# Single Swaps in a Nanobody against a DUF4136 Domain-Containing Protein

The target is a DUF4136 domain-containing protein from Myxococcota.

Target sequence: MFAHRYVHRFVLLTALCSLVAGCDRPDERLSSPEATIATLFRAYGVEDLSEAEAQRMLREQRRFELVDRPSMLETFADFRVDEQEGMLGFVFGRLVARKSSLVIERTKDRAEVRAEGEEGSHPIVLIRDGAEWRFSLRQSVPPEIQRRLFEVHRRALALEQRAVNAQAR

Starting nanobody, numbered sequentially like the target: EVQLVESGGGLVQAGGSLRLSCVASGIISDIDVMAWYRQPPGNERDWVATIWRHLTSSADSVKGRFTVSRDNAKNTLYLQMNSLEPEDTATYYCWDGYSEIWGQGTLVTVSS

Predicted structure:
């Protein structure tokens, strides 16, 4: 009896997936919150980097080189524009600084990532889409940080436009 | 552990200038947004200015008078305040967006 109900539910889920154009088998790189975090770390070449070394690089203001931008882009549900690079940096920096001490609290469709001992902090959030998990910048970056980053980018664009207009004589 | 220490506040006459400093540990040059806020006596904390990488922005009330800058070699954030007015009287706070930590504040009093 359970096997028939399980098979029926599995067939229903498979049928729903088959009705959506472009639906594929789950990408193993995105198949769990842990897998998606690991994929982001691989995209920066830091999967094998120790937490102590990562913290030293952050304190020394060393740039982490992005070595696989397509994979990085796939780990995010909502990274669309260059103005979001600051928010990407916030998410990556929070994760890499405590990479050995991350704690994941999850429900069926949402995961909250914090460092051990920081249960009151704003979480890094992953959301589930089908069988795959992706970071949400909007939910992972506190609103004040989003607002400040947005305002600096707007000012930069305005200054560039004035410089272009001044030169277009 | 991230720490922020503000300094440079004090009593100044209207029209004068002050430069505030904020020494921070753990500044992350590529991903860290930092800001100055101020809290006038009996009021809420208000945003003053933000810096991220080489980009800056400031509140309309201080635009043209206040300039935020950063010296990454010294892990220090600055707020240059010119043409000070009595309404600029407040406790000024440094804020680190990465750690979400506030400094203890430095008092600026602008007398008429």
């Amino acid at each position: 009896m359970f096997a028939h109900r399980y098979v029926h539910r599995f067939v229903l889920l498979t049928a729903l997936c088959s009705l959506v154009a472009g639906c594929d088998r789950p990408d193993e790189r995105l198949s769990s919150p842990e897998a998606t975090i690991a994929t982001l770390f691989r995209a920066y070449g830091v999967e094998d980097l120790s937490e102590a070394e990562a913290q030293r690089m952050l304190r020394e203001q060393r740039r982490f080189e992005l070595v696989d931008r397509p994979s990085m882009l796939e780990t995010f549900a909502d990274f669309r524009v260059d103005e979001q690079e600051g928010m990407l940096g916030f998410v990556f920096g929070r994760l890499v600084a405590r990479k050995s001490s991350l704690v994941i609290e999850r429900t069926k469709d949402r995961a909250e990532v914090r460092a051990e001992g920081e249960e009151g902090s704003h979480p890094i959030v992953l959301i589930r889409d089908g069988a795959e998990w992706r970071f949400s910048l909007r939910q992972s970056v506190p609103p004040e940080i989003q607002r400040r980053l947005f305002e600096v980018h707007r000012r930069a664009l305005a200054l560039e436009q004035r410089a272009v207009n001044a030169q277009a004589r | 552990e991230v720490q922020l220490v503000e300094s440079g506040g004090g009593l100044v006459q209207a029209g004068g200038s002050l430069r505030l400093s904020c020494v921070a540990s753990g500044i992350i040059s590529d991903i860290d947004v930092m800001a100055w806020y101020r809290q006038p006596p009996g009021n809420e904390r208000d945003w003053v200015a933000t810096i991220w990488r080489h980009l800056t922005s400031s509140a309309d009330s201080v635009k043209g008078r206040f300039t935020v800058s950063r010296d990454n070699a010294k892990n220090t954030l600055y707020l240059q305040m010119n043409s000070l007015e009595p309404e600029d009287t407040a406790t000024y706070y440094c804020w680190d967006g990465y750690s979400e930590i506030w400094g203890q504040g430095t008092l600026v009093t602008v007398s008429s």

Every structure and every outcome below comes from computation; no experiment has yet tested any of them.

## 1. Trial 1: Asp30Arg

The first swap, Asp30Arg, is made on the starting nanobody, which serves as the template, and it scores below it. Residue 30 lies in CDR1, the first of the three binding loops. In the template, Asp30 only just reaches the target's Arg63, and with arginine the model no longer settles on a pose it trusts. Charge offers a likely reason: the swap replaces a negative side chain with a positive one near a positive target residue. The template keeps Asp30.

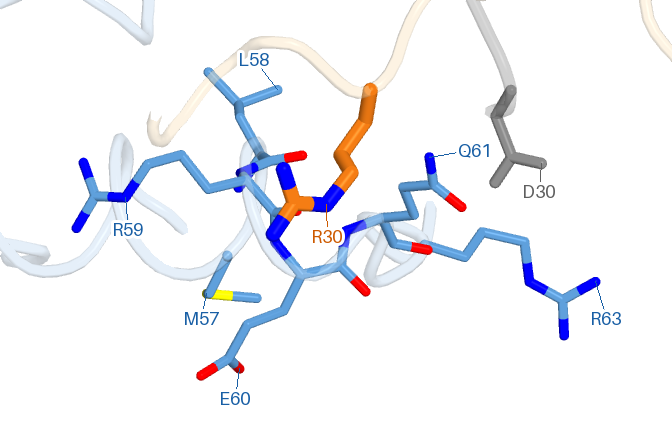
Close-up of Asp30Arg laid onto the earlier design's pose, with the old side chain in gray, the new one in orange and target residues, including Arg59, Gln61 and Arg63, in blue. These views use one predicted model apiece and draw its polar contacts as dashes; the discussion ignores those that don't recur across predictions.

## 2. Trial 2: Gly97Lys

Gly97Lys, in CDR3, is much less likely to bind than the template, by the model. Gly97 sits lightly against the target's Phe90 and Ile145, two hydrophobic residues. Once lysine takes its place, the predicted binding mode becomes unreliable. Glycine has no side chain, so the added bulk may simply not fit here. Gly97 stays.

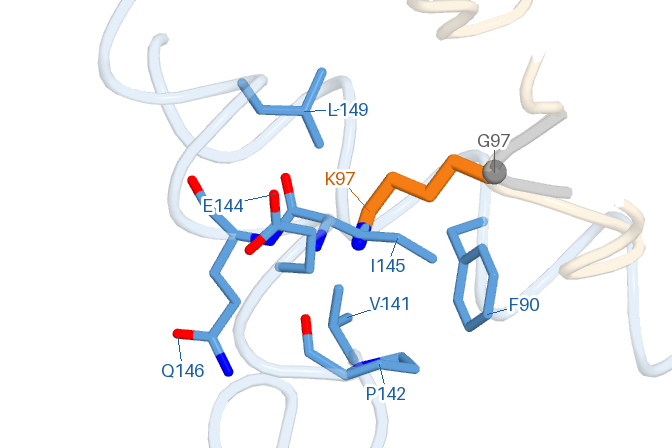
Close-up of Gly97Lys laid onto the earlier design's pose, with target residues including Phe90, Glu144 and Ile145.

## 3. Trial 3: Gly97Leu

Gly97Leu puts a hydrophobic side chain at the same CDR3 position, and it too falls far below the template. On paper, leucine should be better company than lysine for the target's Phe90 and Ile145. Yet the light contact that Gly97 makes with them gives way to a pose without confidence. The shared failure of a charged and a greasy side chain suggests that size matters more here than polarity. Gly97 is retained.

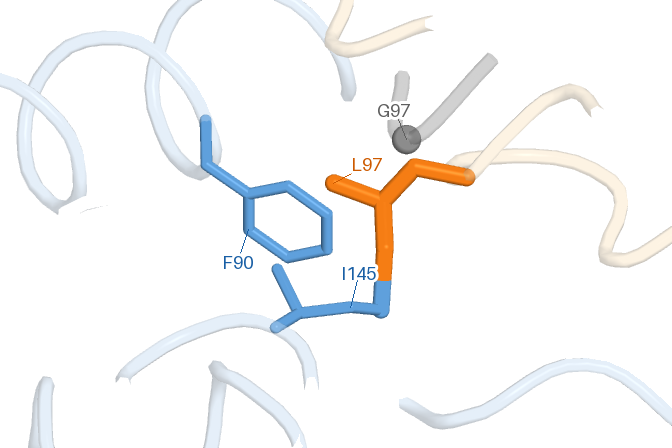
Close-up of Gly97Leu beside the target's Phe90 and Ile145.

## 4. Trial 4: Ser57Leu

With Ser57Leu, in CDR2, the model predicts a large loss. Ser57 rests against the target's Glu151 and Val152, on a helix that much of the nanobody contacts. Leucine could in principle add hydrophobic contact with Val152, but the model finds no dependable placement for the variant. The larger side chain may crowd a spot that suits a small one. The template still carries Ser57.

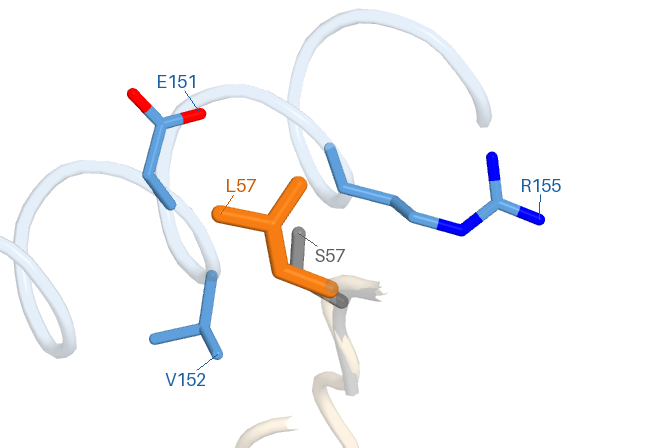
Close-up of Ser57Leu laid onto the earlier design's pose, with the target's Glu151, Val152 and Arg155.

## 5. Trial 5: Ser99Leu

Ser99Leu, in CDR3, scores above the template. Neither the old serine nor the new leucine holds a steady contact with the target, so the gain cannot be read from position 99 itself. The differences appear elsewhere on the nanobody: Ile27 now packs against the target's Arg59, Arg53 against its Arg63, and Glu100 forms a salt bridge with its Arg94. How leucine would bring these about is not clear from the contacts. Leu99 joins the template and is carried forward.

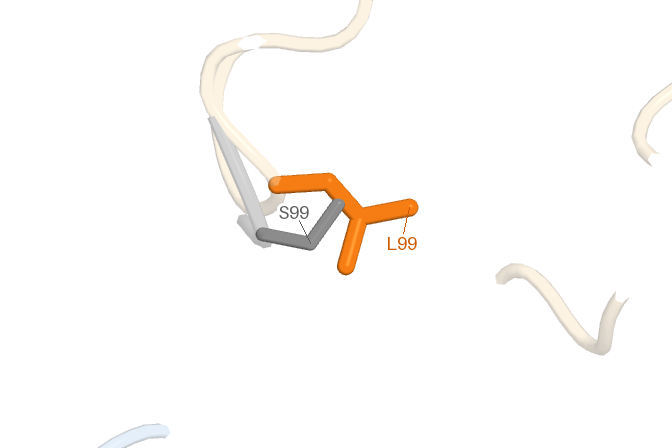
Close-up of Ser99Leu, with no target residue close enough to be drawn.

## 6. Trial 6: Gly97Tyr

Gly97Tyr, tried on the template that now holds Leu99, is far less likely to bind, by the model. As before, Gly97 lies lightly against the target's Phe90 and Ile145. An aromatic ring might be expected to stack well there, but the predicted pose loses its confidence. Lysine, leucine and tyrosine differ in charge and polarity and share only their bulk, which remains the simplest explanation. Glycine stays at 97.

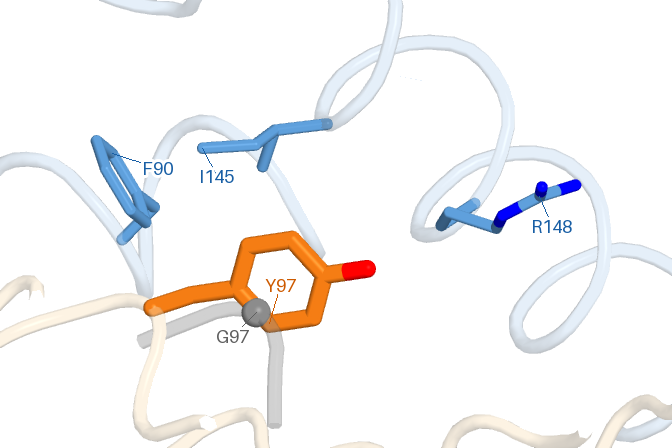
Close-up of Gly97Tyr near the target's Phe90, Ile145 and Arg148.

## 7. Trial 7: Asp30Ser

Asp30Ser returns to CDR1 and brings a predicted loss, though not one of the largest. In the current template, the side chain of Asp30 forms a salt bridge with the target's Arg63, while its backbone hydrogen-bonds to Gln61. Serine keeps no steady contact with the target. The contacts of Ile27 with Arg59, Arg53 with Arg63 and Glu100 with Arg94 vanish as well. Serine is small and polar but uncharged, so it cannot replace the salt bridge, which probably accounts for part of the loss. Asp30 remains.

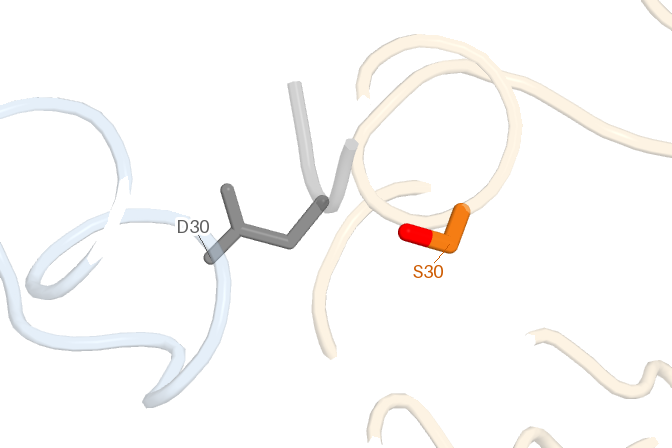
Close-up of Asp30Ser, with the old binder laid onto the new pose and no target residue close enough to be drawn.

## 8. Trial 8: Ser57Ile

Ser57Ile scores far below the template. In this template, Ser57 in CDR2 touches the target's Val152 and Arg155. Isoleucine, hydrophobic like leucine but branched closer to the backbone, leaves the model without a convincing pose. Once again, a side chain larger than serine may be too much for this place. Ser57 is kept.

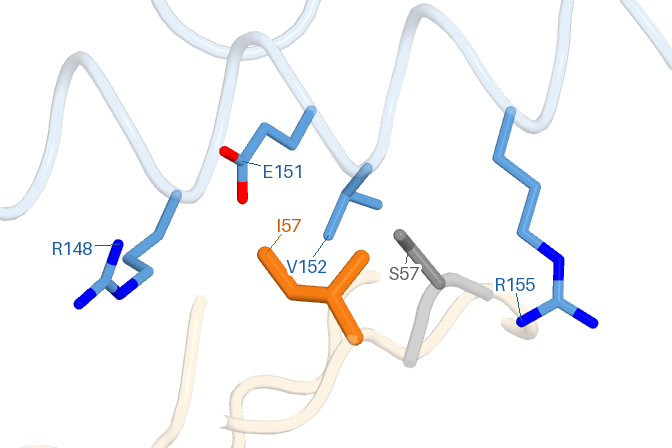
Close-up of Ser57Ile beside target residues including Glu151, Val152 and Arg155.

## 9. Trial 9: Arg53Gly

Removing a side chain altogether, Arg53Gly in CDR2 leads to a large predicted loss. Arg53 packs against the target's Arg63 even though both are positively charged, a pairing that looks unfavorable at first sight. With glycine, no trustworthy pose remains. Glycine has no side chain to pack with, and losing that contact may cost more than relieving the like charges returns. The template retains Arg53.

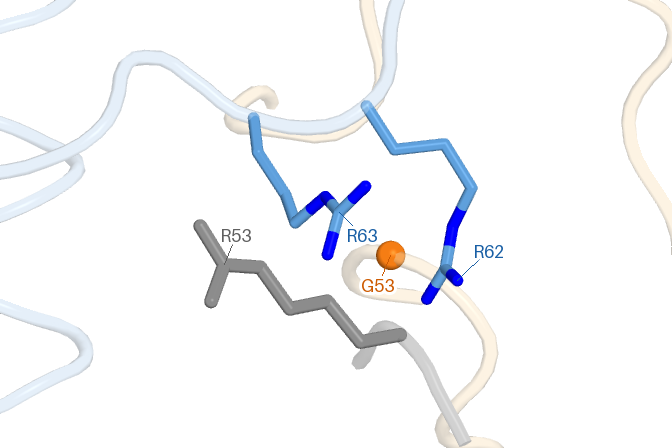
Close-up of Arg53Gly near the target's Arg62 and Arg63.

## 10. Trial 10: Ser58Tyr

Ser58Tyr, also in CDR2, is more likely to bind than the template, by the model. Ser58 scarcely meets the target's Arg155, whereas Tyr58 packs against it. The neighboring Thr56 gains a hydrogen bond to the same arginine, while Arg53 gives up its packing on the target's Arg63. A broad aromatic ring offers the long arginine side chain more surface than serine does, which plausibly helps. Tyr58 enters the template alongside Leu99.

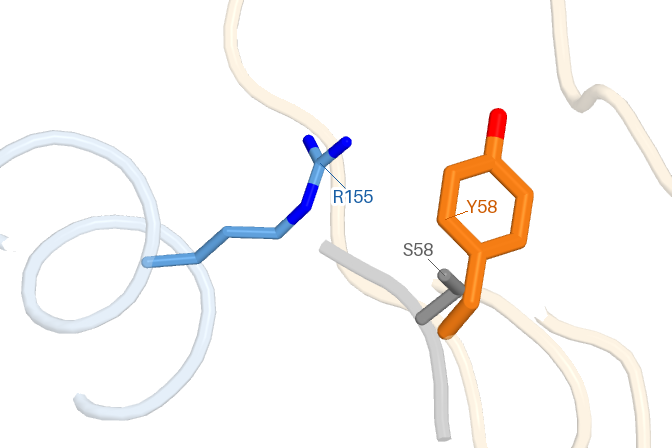
Close-up of Ser58Tyr beside the target's Arg155.

## 11. Trial 11: Trp95Tyr

Trp95Tyr exchanges one aromatic residue for another in CDR3, and the predicted loss is large. Trp95 packs against the target's Glu144, Ile145 and Arg148, all on one helix. The tyrosine variant yields no pose that the model holds with confidence. Tyrosine is smaller than tryptophan, so it may cover too little of this surface; being aromatic is apparently not enough. Trp95 stays in place.

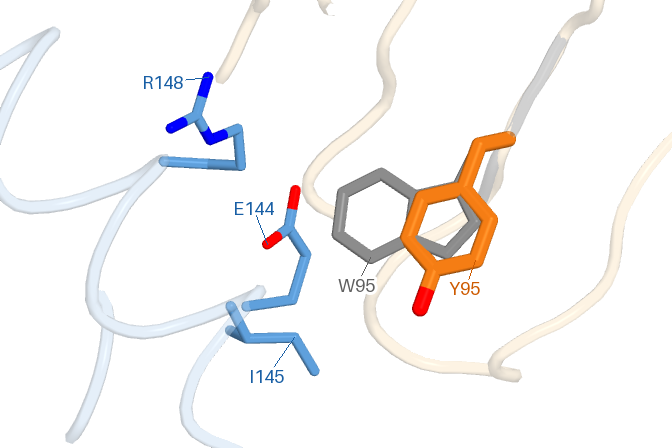
Close-up of Trp95Tyr laid onto the earlier design's pose, with the target's Glu144, Ile145 and Arg148.

## 12. Trial 12: Leu55Ala

Leu55Ala, in CDR2, drops far below the template. Leu55 packs against the target's Val152, His153 and Ala156. Alanine is hydrophobic too, but the modelled complex is no longer reliable. The shorter side chain probably leaves much of that contact unfilled. Leu55 remains in the template.

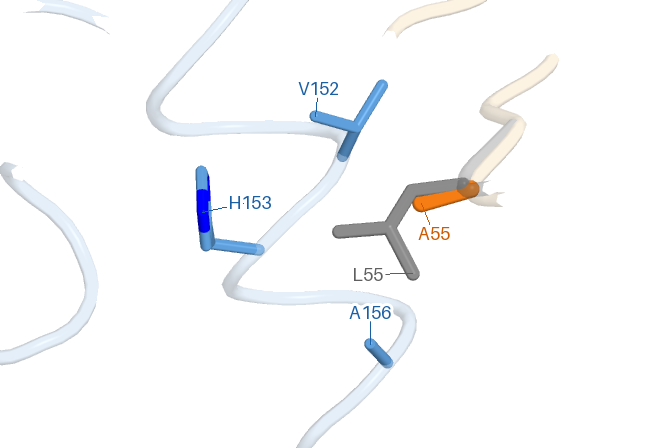
Close-up of Leu55Ala laid onto the earlier design's pose, with the target's Val152, His153 and Ala156.

## 13. Trial 13: Ser57Arg

Ser57Arg is far less likely to bind than the template, by the model. Here Ser57 again packs against the target's Glu151 and Val152. Arginine could pair with the negative Glu151, yet the prediction offers no firm pose. Leucine, isoleucine and arginine have little in common beyond being larger than serine, so limited room is the reading that fits all three. Ser57 is unchanged.

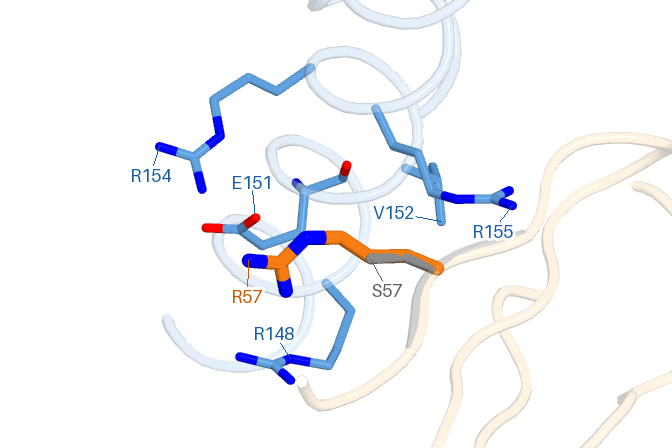
Close-up of Ser57Arg laid onto the earlier design's pose, with target residues including Glu151, Val152 and Arg155.

## 14. Trial 14: Leu55Tyr

Leu55Tyr tests a larger side chain where alanine was too small, and it also brings a large predicted loss. The template's leucine packs against the target's Val152, His153 and Ala156; tyrosine leaves the pose uncertain. Its ring is bulkier than leucine and carries a polar hydroxyl, and either feature could be at fault. Leu55 is kept.

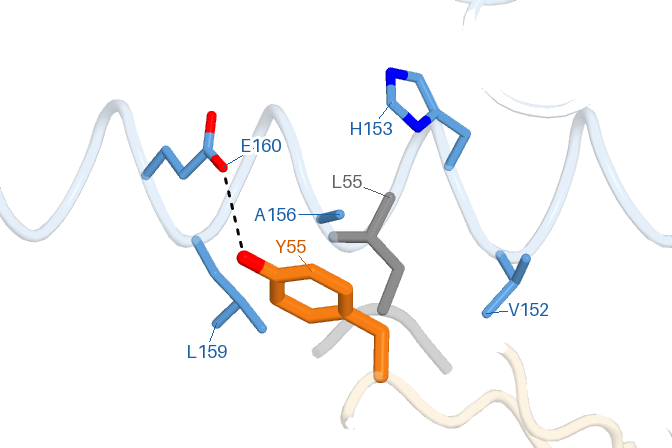
Close-up of Leu55Tyr near target residues including Val152, His153 and Ala156.

## 15. Trial 15: Tyr98Trp

Tyr98Trp, in CDR3, scores below the template, by a plain rather than a large margin. Tyr98 packs against the target's Gly93 and Arg94, and its side chain hydrogen-bonds to their backbone. Tryptophan keeps the packing but not the hydrogen bonds. Two contacts in CDR2 also go: Thr50 with the target's Val152, and Ser57 with its Glu151. Tryptophan lacks tyrosine's hydroxyl, which may explain the missing hydrogen bonds. Tyr98 stays.

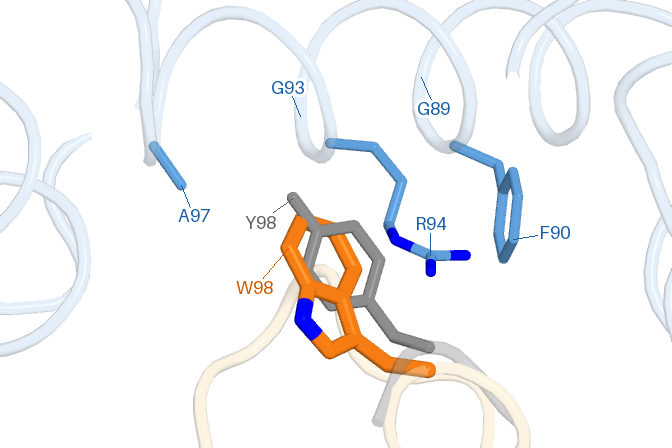
Close-up of Tyr98Trp beside target residues including Phe90, Gly93 and Arg94.

## 16. Trial 16: Ile31Ser

Ile31Ser, in CDR1, yields a predicted gain over the template. Ile31 packs against the target's Leu58, whereas Ser31 comes only marginally near Arg63. Elsewhere, Trp47 in the framework gains packing on the target's Glu151, while Tyr98 loses its hydrogen bond to the backbone of Gly93 and its packing on Arg94. On balance, these contacts do not explain the improvement. Ser31 is carried forward with Leu99 and Tyr58.

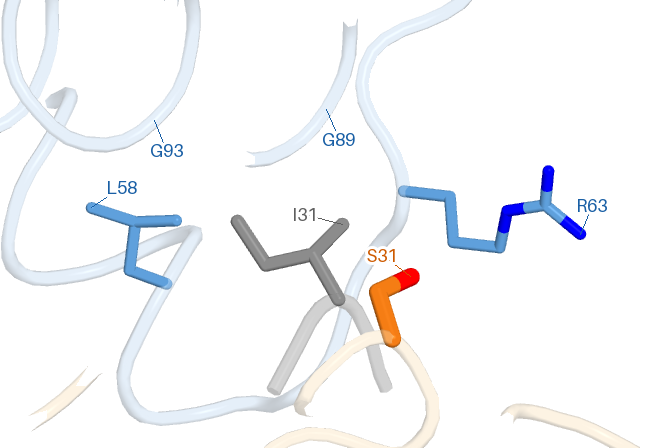
Close-up of Ile31Ser near the target's Leu58, Arg63, Gly89 and Gly93.

## The final design

The best design combines Ile31Ser, Ser58Tyr and Ser99Leu. It scores far above the starting nanobody, and the model is moderately confident in its interface.

Final sequence: EVQLVESGGGLVQAGGSLRLSCVASGIISDSDVMAWYRQPPGNERDWVATIWRHLTSYADSVKGRFTVSRDNAKNTLYLQMNSLEPEDTATYYCWDGYLEIWGQGTLVTVSS

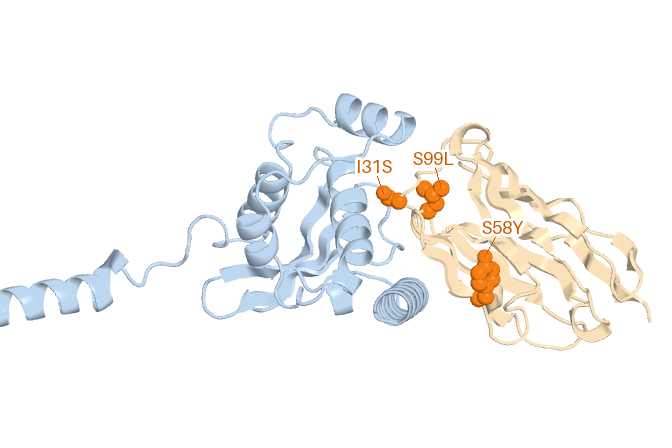
The whole final complex, with the target in pale blue, the binder in pale orange and the side chains of Ser31, Tyr58 and Leu99 as orange spheres.

## What this target wants from a binder

The predictions favor a binder that lays large side chains along the target's helix from Glu144 to Ala156. Position 95 calls for tryptophan, since even tyrosine falls short. Position 55 wants leucine, with alanine and tyrosine both failing. At 58, tyrosine is preferred to serine, probably for its packing on Arg155.

Other positions need restraint. Larger side chains are best avoided at Gly97 and Ser57, whatever their chemistry. Near the target's Arg63, a negative charge at position 30 is favored over serine or arginine. Arg53 is worth keeping over glycine, although its contact with Arg63 comes and goes between models. Tyr98 is preferred to tryptophan, while its hydrogen-bonding partner shifts and in the final model is the backbone of Gly86.

Leu99 and Ser31 are also favored, but their own contacts do not show why, so they are weaker guides for another binder.